Scientist: The target is a CYTH domain-containing protein from Bacillaceae: MSQELEIEFKNMVSETDFKRLVDAFHLQVEDFQIQHNHYFDTENFLLKQAGCALRIREKNRTFELTLKEPAADGLLETNQEISQAEAKALLTSNAFPDGPVKKAIPYVITDLAELKPFGTLSTKRAEVDYKGGLLVFDHSLYLGREDYEIEYEAVERKSGEEIFKDFLKSYQLPLKQADNKVRRFYNEKLRQSAGDQ

The starting design is an 81-residue minibinder: ESLMERFERIMREAPGLQELLRNPRFRREFEAAYANFLRRYAEDLADVGDDPEEMRRFERRGEEQLVLFIRVIMDRWRRRQ

Predicted starting complex, target first:
């Protein structure tokens, strides 16, 4: 499976603009799929310090355990489908399932029981075919906050960039650079932890 | 060159590690953590099959993990100073 379809352009939008776009594209509640990403780290965030991220993605009653880690050419993802029982055991009892993700956990983590859930990033997502690519409507909820983002997944970078710029202009959307969803989530967690100290 | 010799070379060549190891408290903490690293590595090694290519990939990943381990331990020590 090629990763060439990961050409994407992103823009943050206000709640008002998001709702306006939802109306313009005739999107209904049923067009939005909900996923929950439960993130794990040690109390001192050793996985983050190692450039890693560990999550269970819950979508449509399925559960996927993922470790992202640094590699020479970017990020390496290790993905493992797990049962609902395995997901519950990890979330509530720190019982780490056997499999490729367990083997990939950085050895700086000396006791897997130290990996605990620290927050959930939930996304309500709708996707629309748009000028040969995929227009993505993301409403994210995390750590008591909400934000809204539009993404365009393109087949080709040059034309995709032009399509997305024209899209933003035609709907009078201010340019607002989007950090990665996971980065926004981690930044908010760190901000809240610093506020509690 | 054996695996343990490669690990020892990585530690010798890690910038700043040998200087920090002169501190007895750092050395004690590092050696305890490294023993746990080796224990986990040995447990995973027992599951590697007989395929020489699989073994080589496993060993290369272990070396990459050691580089990461050293960086993380040193960074945390420096922040506590």
């Amino acid at each position: 499976m090629s990763q060439e379809l990961e050409i994407e352009f992103k823009n943050m939008v206000s709640e008002t603009d998001f709702k306006r776009l939802v109306d313009a594209f005739h999107l209904q509640v049923e067009d939005f799929q909900i996923q929950h990403n439960h993130y794990f780290d040690t109390e001192n965030f050793l996985l983050k310090q190692a450039g890693c991220a560990l999550r269970i993605r819950e979508k449509n009653r399925t559960f996927e355990l993922t470790l992202k880690e640094p590699a020479a050419d970017g990020l390496l993802e290790t993905n493992q489908e797990i049962s609902q029982a395995e997901a519950k055991a990890l979330l509530t009892s720190n019982a780490f399932p056997d499999g490729p993700v367990k083997k990939a956990i950085p050895y700086v983590i000396t006791d897997l029981a130290e990996l605990k859930p620290f927050g959930t990033l939930s996304t309500k997502r709708a996707e629309v075919d748009y000028k040969g690519g995929l227009l993505v409507f993301d409403h994210s909820l995390y750590l008591g906050r909400e934000d809204y983002e539009i993404e365009y997944e393109a087949v080709e970078r040059k034309s995709g960039e032009e399509i997305f710029k024209d899209f933003l202009k035609s709907y009078q959307l201010p340019l607002k650079q989007a950090d990665n969803k996971v980065r926004r989530f981690y930044n908010e967690k760190l901000r809240q932890s610093a506020g509690d100290q | 060159e054996s695996l343990m010799e490669r690990f020892e070379r990585i530690m010798r060549e890690a910038p700043g590690l040998q200087e920090l190891l002169r501190n007895p408290r750092f050395r004690r903490e590092f050696e305890a953590a490294y023993a746990n690293f080796l224990r986990r590595y040995a447990e995973d090694l027992a599951d590697v099959g007989d395929d020489p290519e699989e073994m080589r990939r496993f060993e290369r990943r272990g070396e990459e993990q050691l580089v990461l381990f050293i960086r993380v331990i040193m960074d945390r020590w420096r922040r506590r100073q």

How does it sit on the target?

Colleague: The structures and changes in binding here are all predictions, not measurements. Binder helices 3 and 4 lie against the target loop from I105 to T110. From helix 3, R40 hydrogen-bonds to the loop's backbone, while F37, Y41 and D44 gather around target Y107. From helix 4, Q65, F69 and V72 meet the same loop, and L68 rests on target A50.

Scientist: How does L68D alter the interaction?

Colleague: It is predicted to diminish it. Leucine gives target A50 a nonpolar partner, whereas the aspartate variant cannot be placed reliably. Burying a charge there is probably costly.

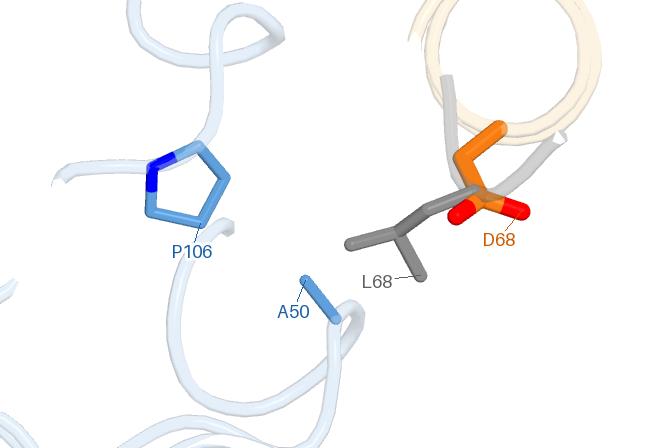
L68D near target A50 and P106, with the old side chain gray, the new one orange and target residues blue. Dashes in these pictures mark polar contacts in a single prediction; the discussion ignores those that don't recur across predictions.

Scientist: How does R61K rank against the parent sequence, our best so far?

Colleague: About level in predicted binding, so R61 stays. This helix 4 arginine forms a salt bridge with target E69 and touches A104. Lysine has no lasting contact, which suggests that positive charge matters more than that exact pairing.

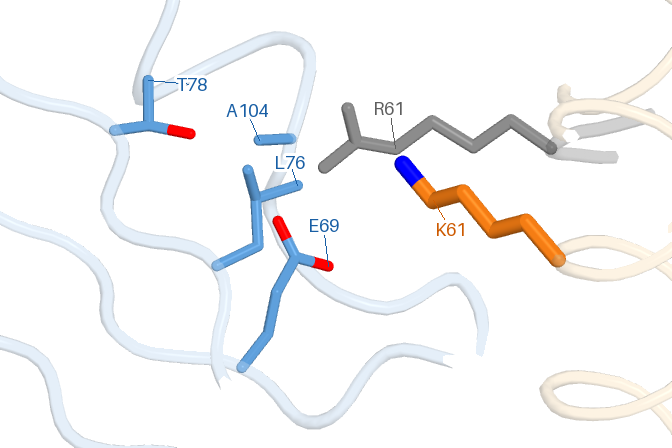
R61K with target E69, L76, T78 and A104.

Scientist: Would P52S make the binder better?

Colleague: Probably not; the prediction looks unchanged, and proline stays. Neither residue at this helix 4 position engages the target. Binder D44 gains some packing against target Y107, without evident benefit.

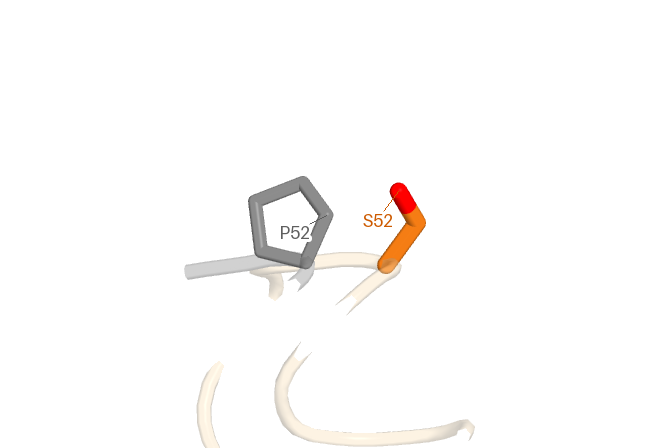
P52S, with no target residue close enough to draw.

Scientist: With R40Y, does the binder hold on any differently?

Colleague: Yes, it is predicted to lose some hold. Arginine hydrogen-bonds to the backbone of target I105, P106 and I109 and lies against Y107. With tyrosine, no dependable binding arrangement emerges. A rigid ring with one hydroxyl presumably cannot replace arginine's spread of hydrogen-bond donors.

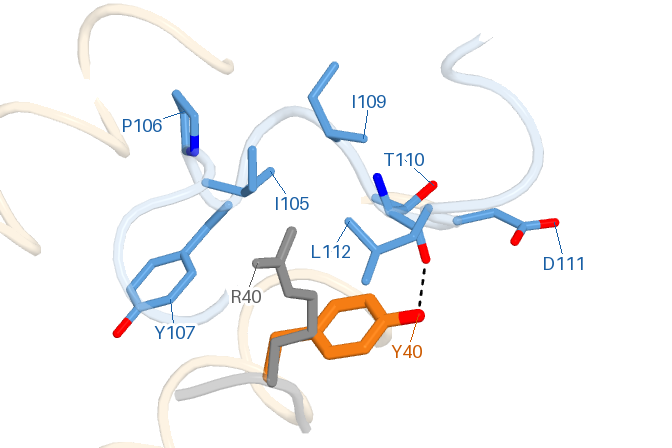
R40Y beside target I105, P106, Y107 and I109.

Scientist: Is R61E worth pursuing?

Colleague: No, it is expected to bind worse. The variant's placement is uncertain, but it puts a negative charge where arginine pairs with target E69. Repulsion could explain why lysine is tolerated and glutamate is not.

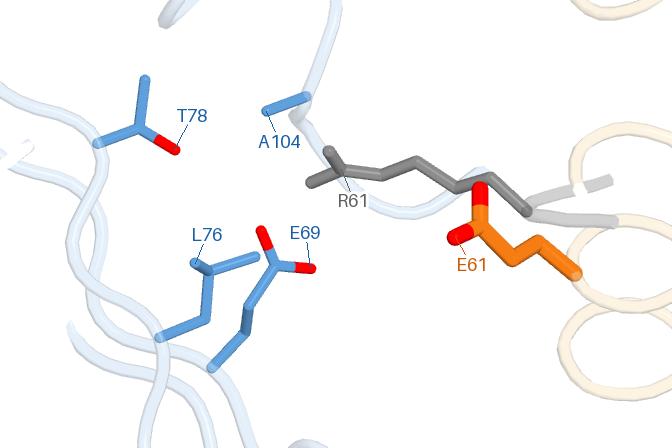
R61E with target E69, L76, T78 and A104.

Scientist: Would Q65M give a stronger or weaker binder?

Colleague: Weaker, by prediction. Glutamine lies against target P106 and Y107 and hydrogen-bonds to the Y107 backbone. Methionine lacks the amide for that bond, a plausible cause, though its own contacts are too uncertain to describe.

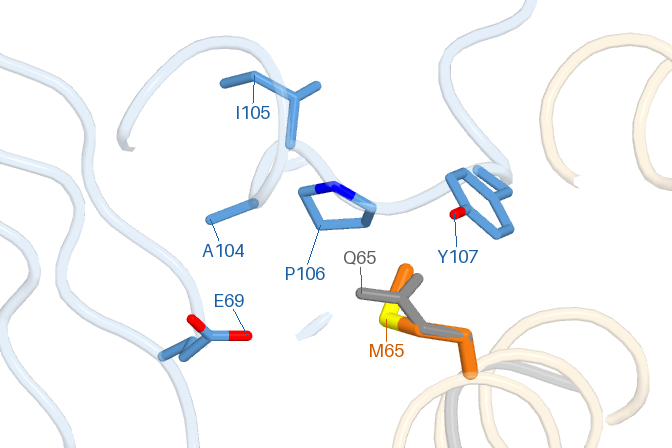
Q65M laid onto the parent sequence's pose, near target A104, I105, P106 and Y107.

Scientist: What does Y41L do to the interaction?

Colleague: It enhances the predicted interaction and joins the parent sequence. Both side chains press against target Y107, but new contacts appear elsewhere: binder R39 bonds to the target T110 backbone, binder D44 packs against Y107, and binder V72 reaches target Q49. The smaller leucine may let the helices settle more snugly.

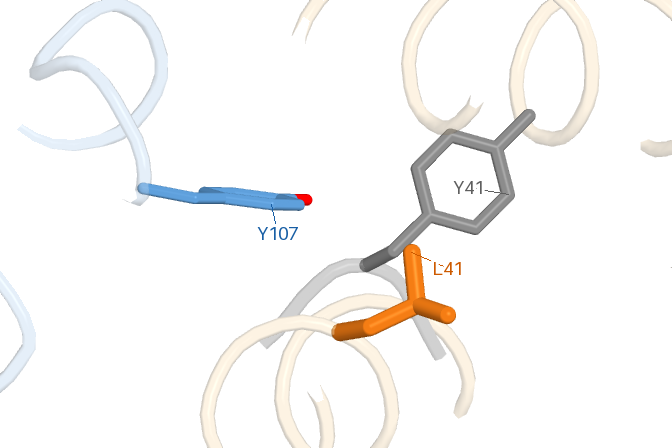
Y41L beside target Y107.

Scientist: Where does R61L rank against this new parent sequence?

Colleague: Far below it in predicted binding. R61 now hydrogen-bonds to the backbone of target K103 and A104, while leucine finds no stable partner. Taken with the lysine and glutamate trials, this suggests a need for a long, positively charged side chain.

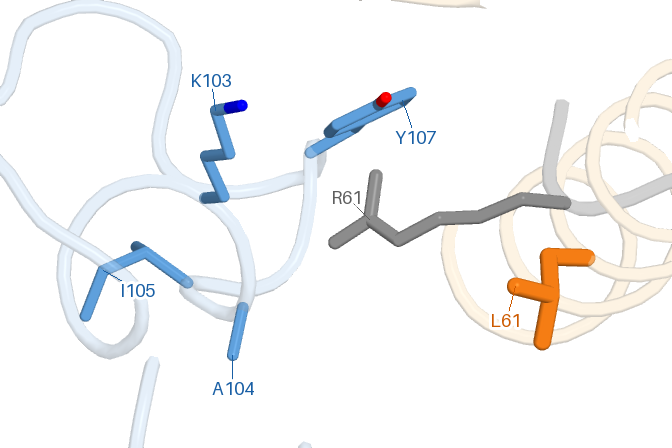
R61L with target K103, A104, I105 and Y107.

Scientist: Would R76Y improve the binder?

Colleague: Probably, yes; predicted binding improves, and the mutation is carried forward. Arginine at this helix 4 position only leans on target N44. Tyrosine keeps that contact and adds a hydrogen bond, so its ring and hydroxyl may suit the neutral amide better.

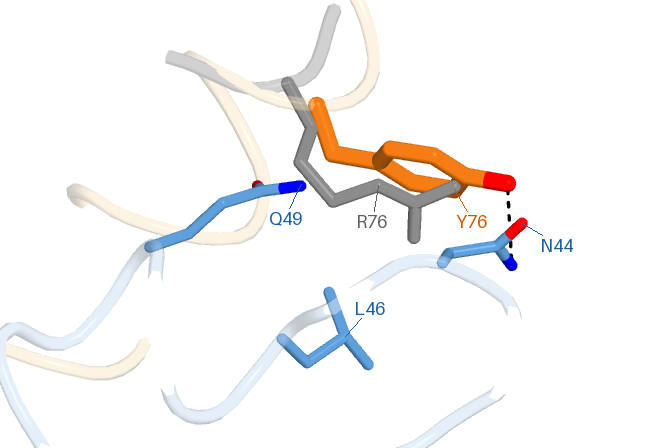
R76Y with target N44, L46 and Q49.

Scientist: Does swapping in R79M change the hold?

Colleague: Not really; the computed hold is about the same, so R79 stays. Near the end of helix 4, arginine rests against target Q49, which methionine only grazes. That packing seems to contribute little.

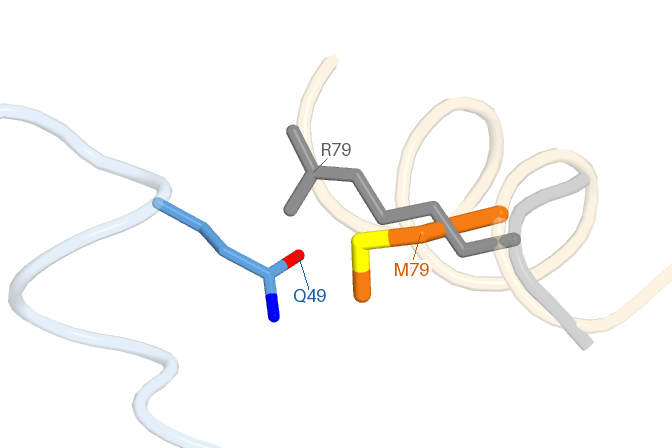
R79M near target Q49.

Scientist: Is F37Y worth taking further?

Colleague: No, it is predicted to bind far worse. Either ring sits against target Y107, although binder L68 loses a contact with target P106. The added hydroxyl might be hard to bury, but the contacts do not explain so large a drop.

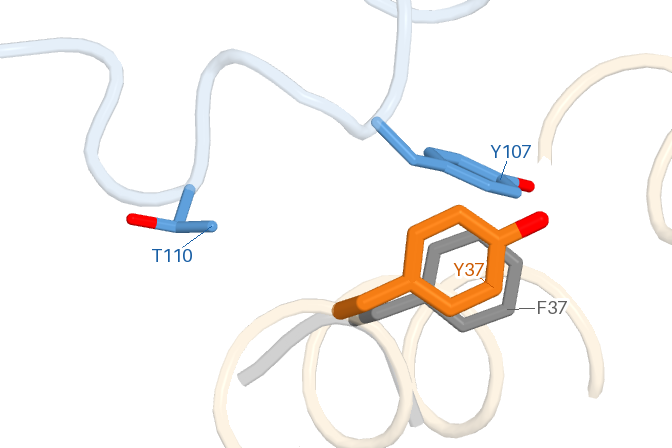
F37Y with target Y107 and T110.

Scientist: Would you call N36G stronger or weaker?

Colleague: Stronger in the prediction, so it enters the parent sequence. This helix 3 asparagine packs against target T110, whereas glycine hardly reaches it. Removing the side chain may ease crowding, but no new contact accounts for the gain. Binder L68 loses target P106 here too, so that loss alone is unlikely to explain F37Y.

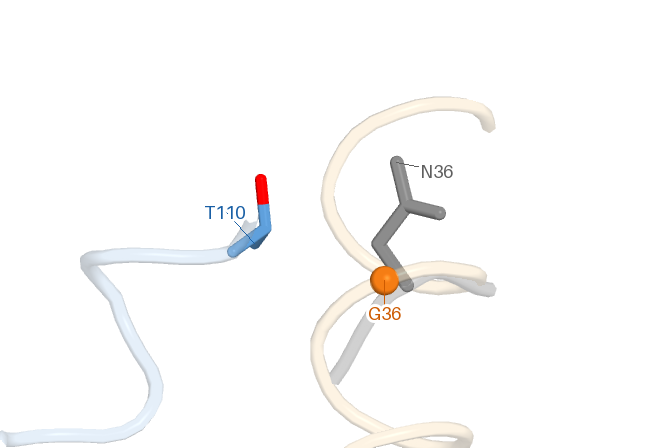
N36G beside target T110.

Scientist: How does R40V affect the interaction?

Colleague: The modelled interaction is diminished. Valine touches target Y107 and T110, but its short, nonpolar side chain cannot make arginine's hydrogen bonds to the loop backbone. Binder I73 also loses contact with target V108.

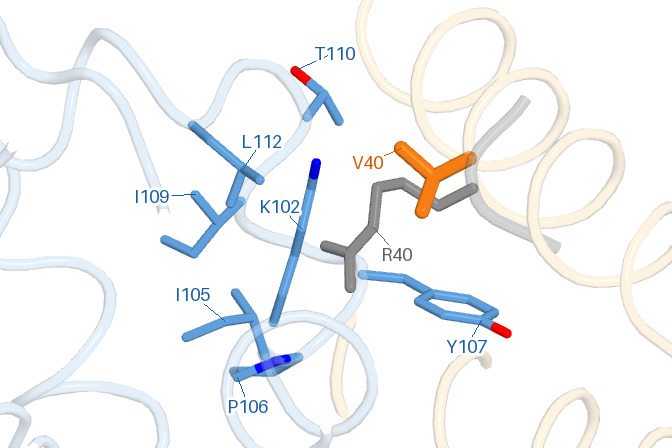
R40V with target I105, P106, Y107, I109 and T110.

Scientist: And how does R40M rank?

Colleague: Far below the parent sequence in predicted binding. Methionine also meets target Y107 and T110 without the backbone bonds. Binder R61 gains a bond to the target I105 backbone, while binder R71 loses one to the target Q49 backbone. Length alone apparently cannot replace arginine's donors, though it is unclear why the penalty exceeds valine's.

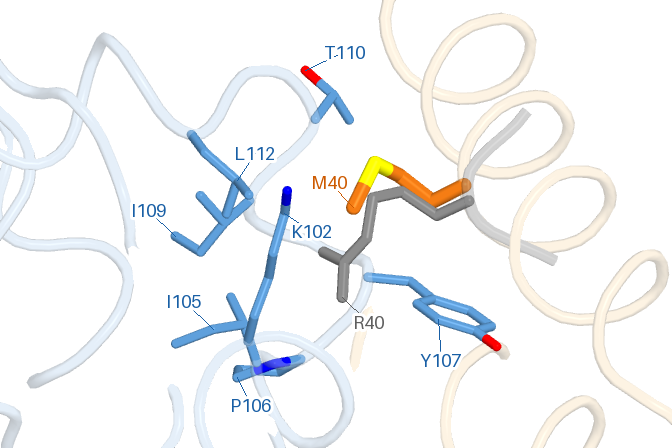
R40M with target I105, P106, Y107, I109 and T110.

Scientist: Would L41I make a better binder?

Colleague: Probably not; predicted binding looks unchanged, and leucine stays. Both isomers contact target Y107, and binder R71 loses its bond to the target Q49 backbone at no clear cost. Either medium-sized aliphatic side chain seems to fit.

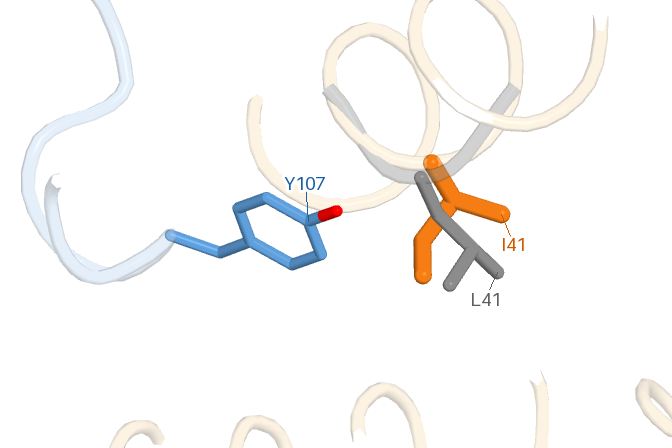
L41I beside target Y107.

Scientist: Does the Y76Q variant hold on any differently?

Colleague: Not really; the predicted hold is comparable, so tyrosine stays. In the current parent sequence, Y76 simply packs against target N44. Glutamine hydrogen-bonds to N44, including its backbone, and to Q49, and touches both along with target L46. Binder R79 also gains packing against Q49. The extra bonds may only repay the cost of taking polar groups out of water.

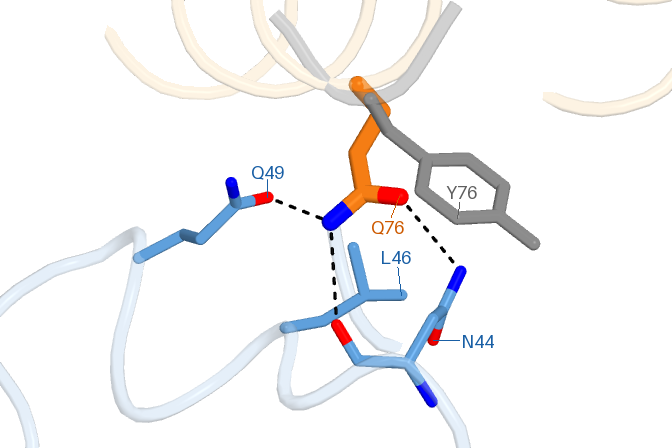
Y76Q with target N44, L46 and Q49.

Scientist: Which design comes out best overall?

Colleague: N36G/Y41L/R76Y, predicted to bind far better than the start, with a confidently modelled interface: ESLMERFERIMREAPGLQELLRNPRFRREFEAAYAGFLRRLAEDLADVGDDPEEMRRFERRGEEQLVLFIRVIMDYWRRRQ

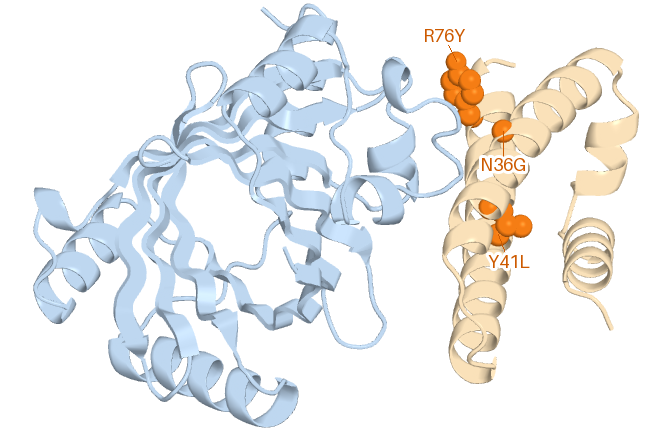
The whole final complex, with the target pale blue, the binder pale orange and N36G/Y41L/R76Y marked by orange spheres.

Scientist: So what does this target want from a binder?

Colleague: The predictions favor hydrogen bonds to the backbone of its I105 to T110 loop, with close packing around its Y107. On the binder, that means arginine at 40, glutamine at 65, phenylalanine at 37, and leucine or isoleucine at 41. They also favor a positive charge at 61, glycine at 36, leucine at 68 against target A50, and tyrosine or glutamine at 76 near target N44. Binder positions 52 and 79 tolerate the mutations tried.

They disfavor trading the polar groups at binder positions 40, 61 or 65 for hydrophobic bulk, placing an acid at 61 or 68, and using tyrosine at 37 or 41.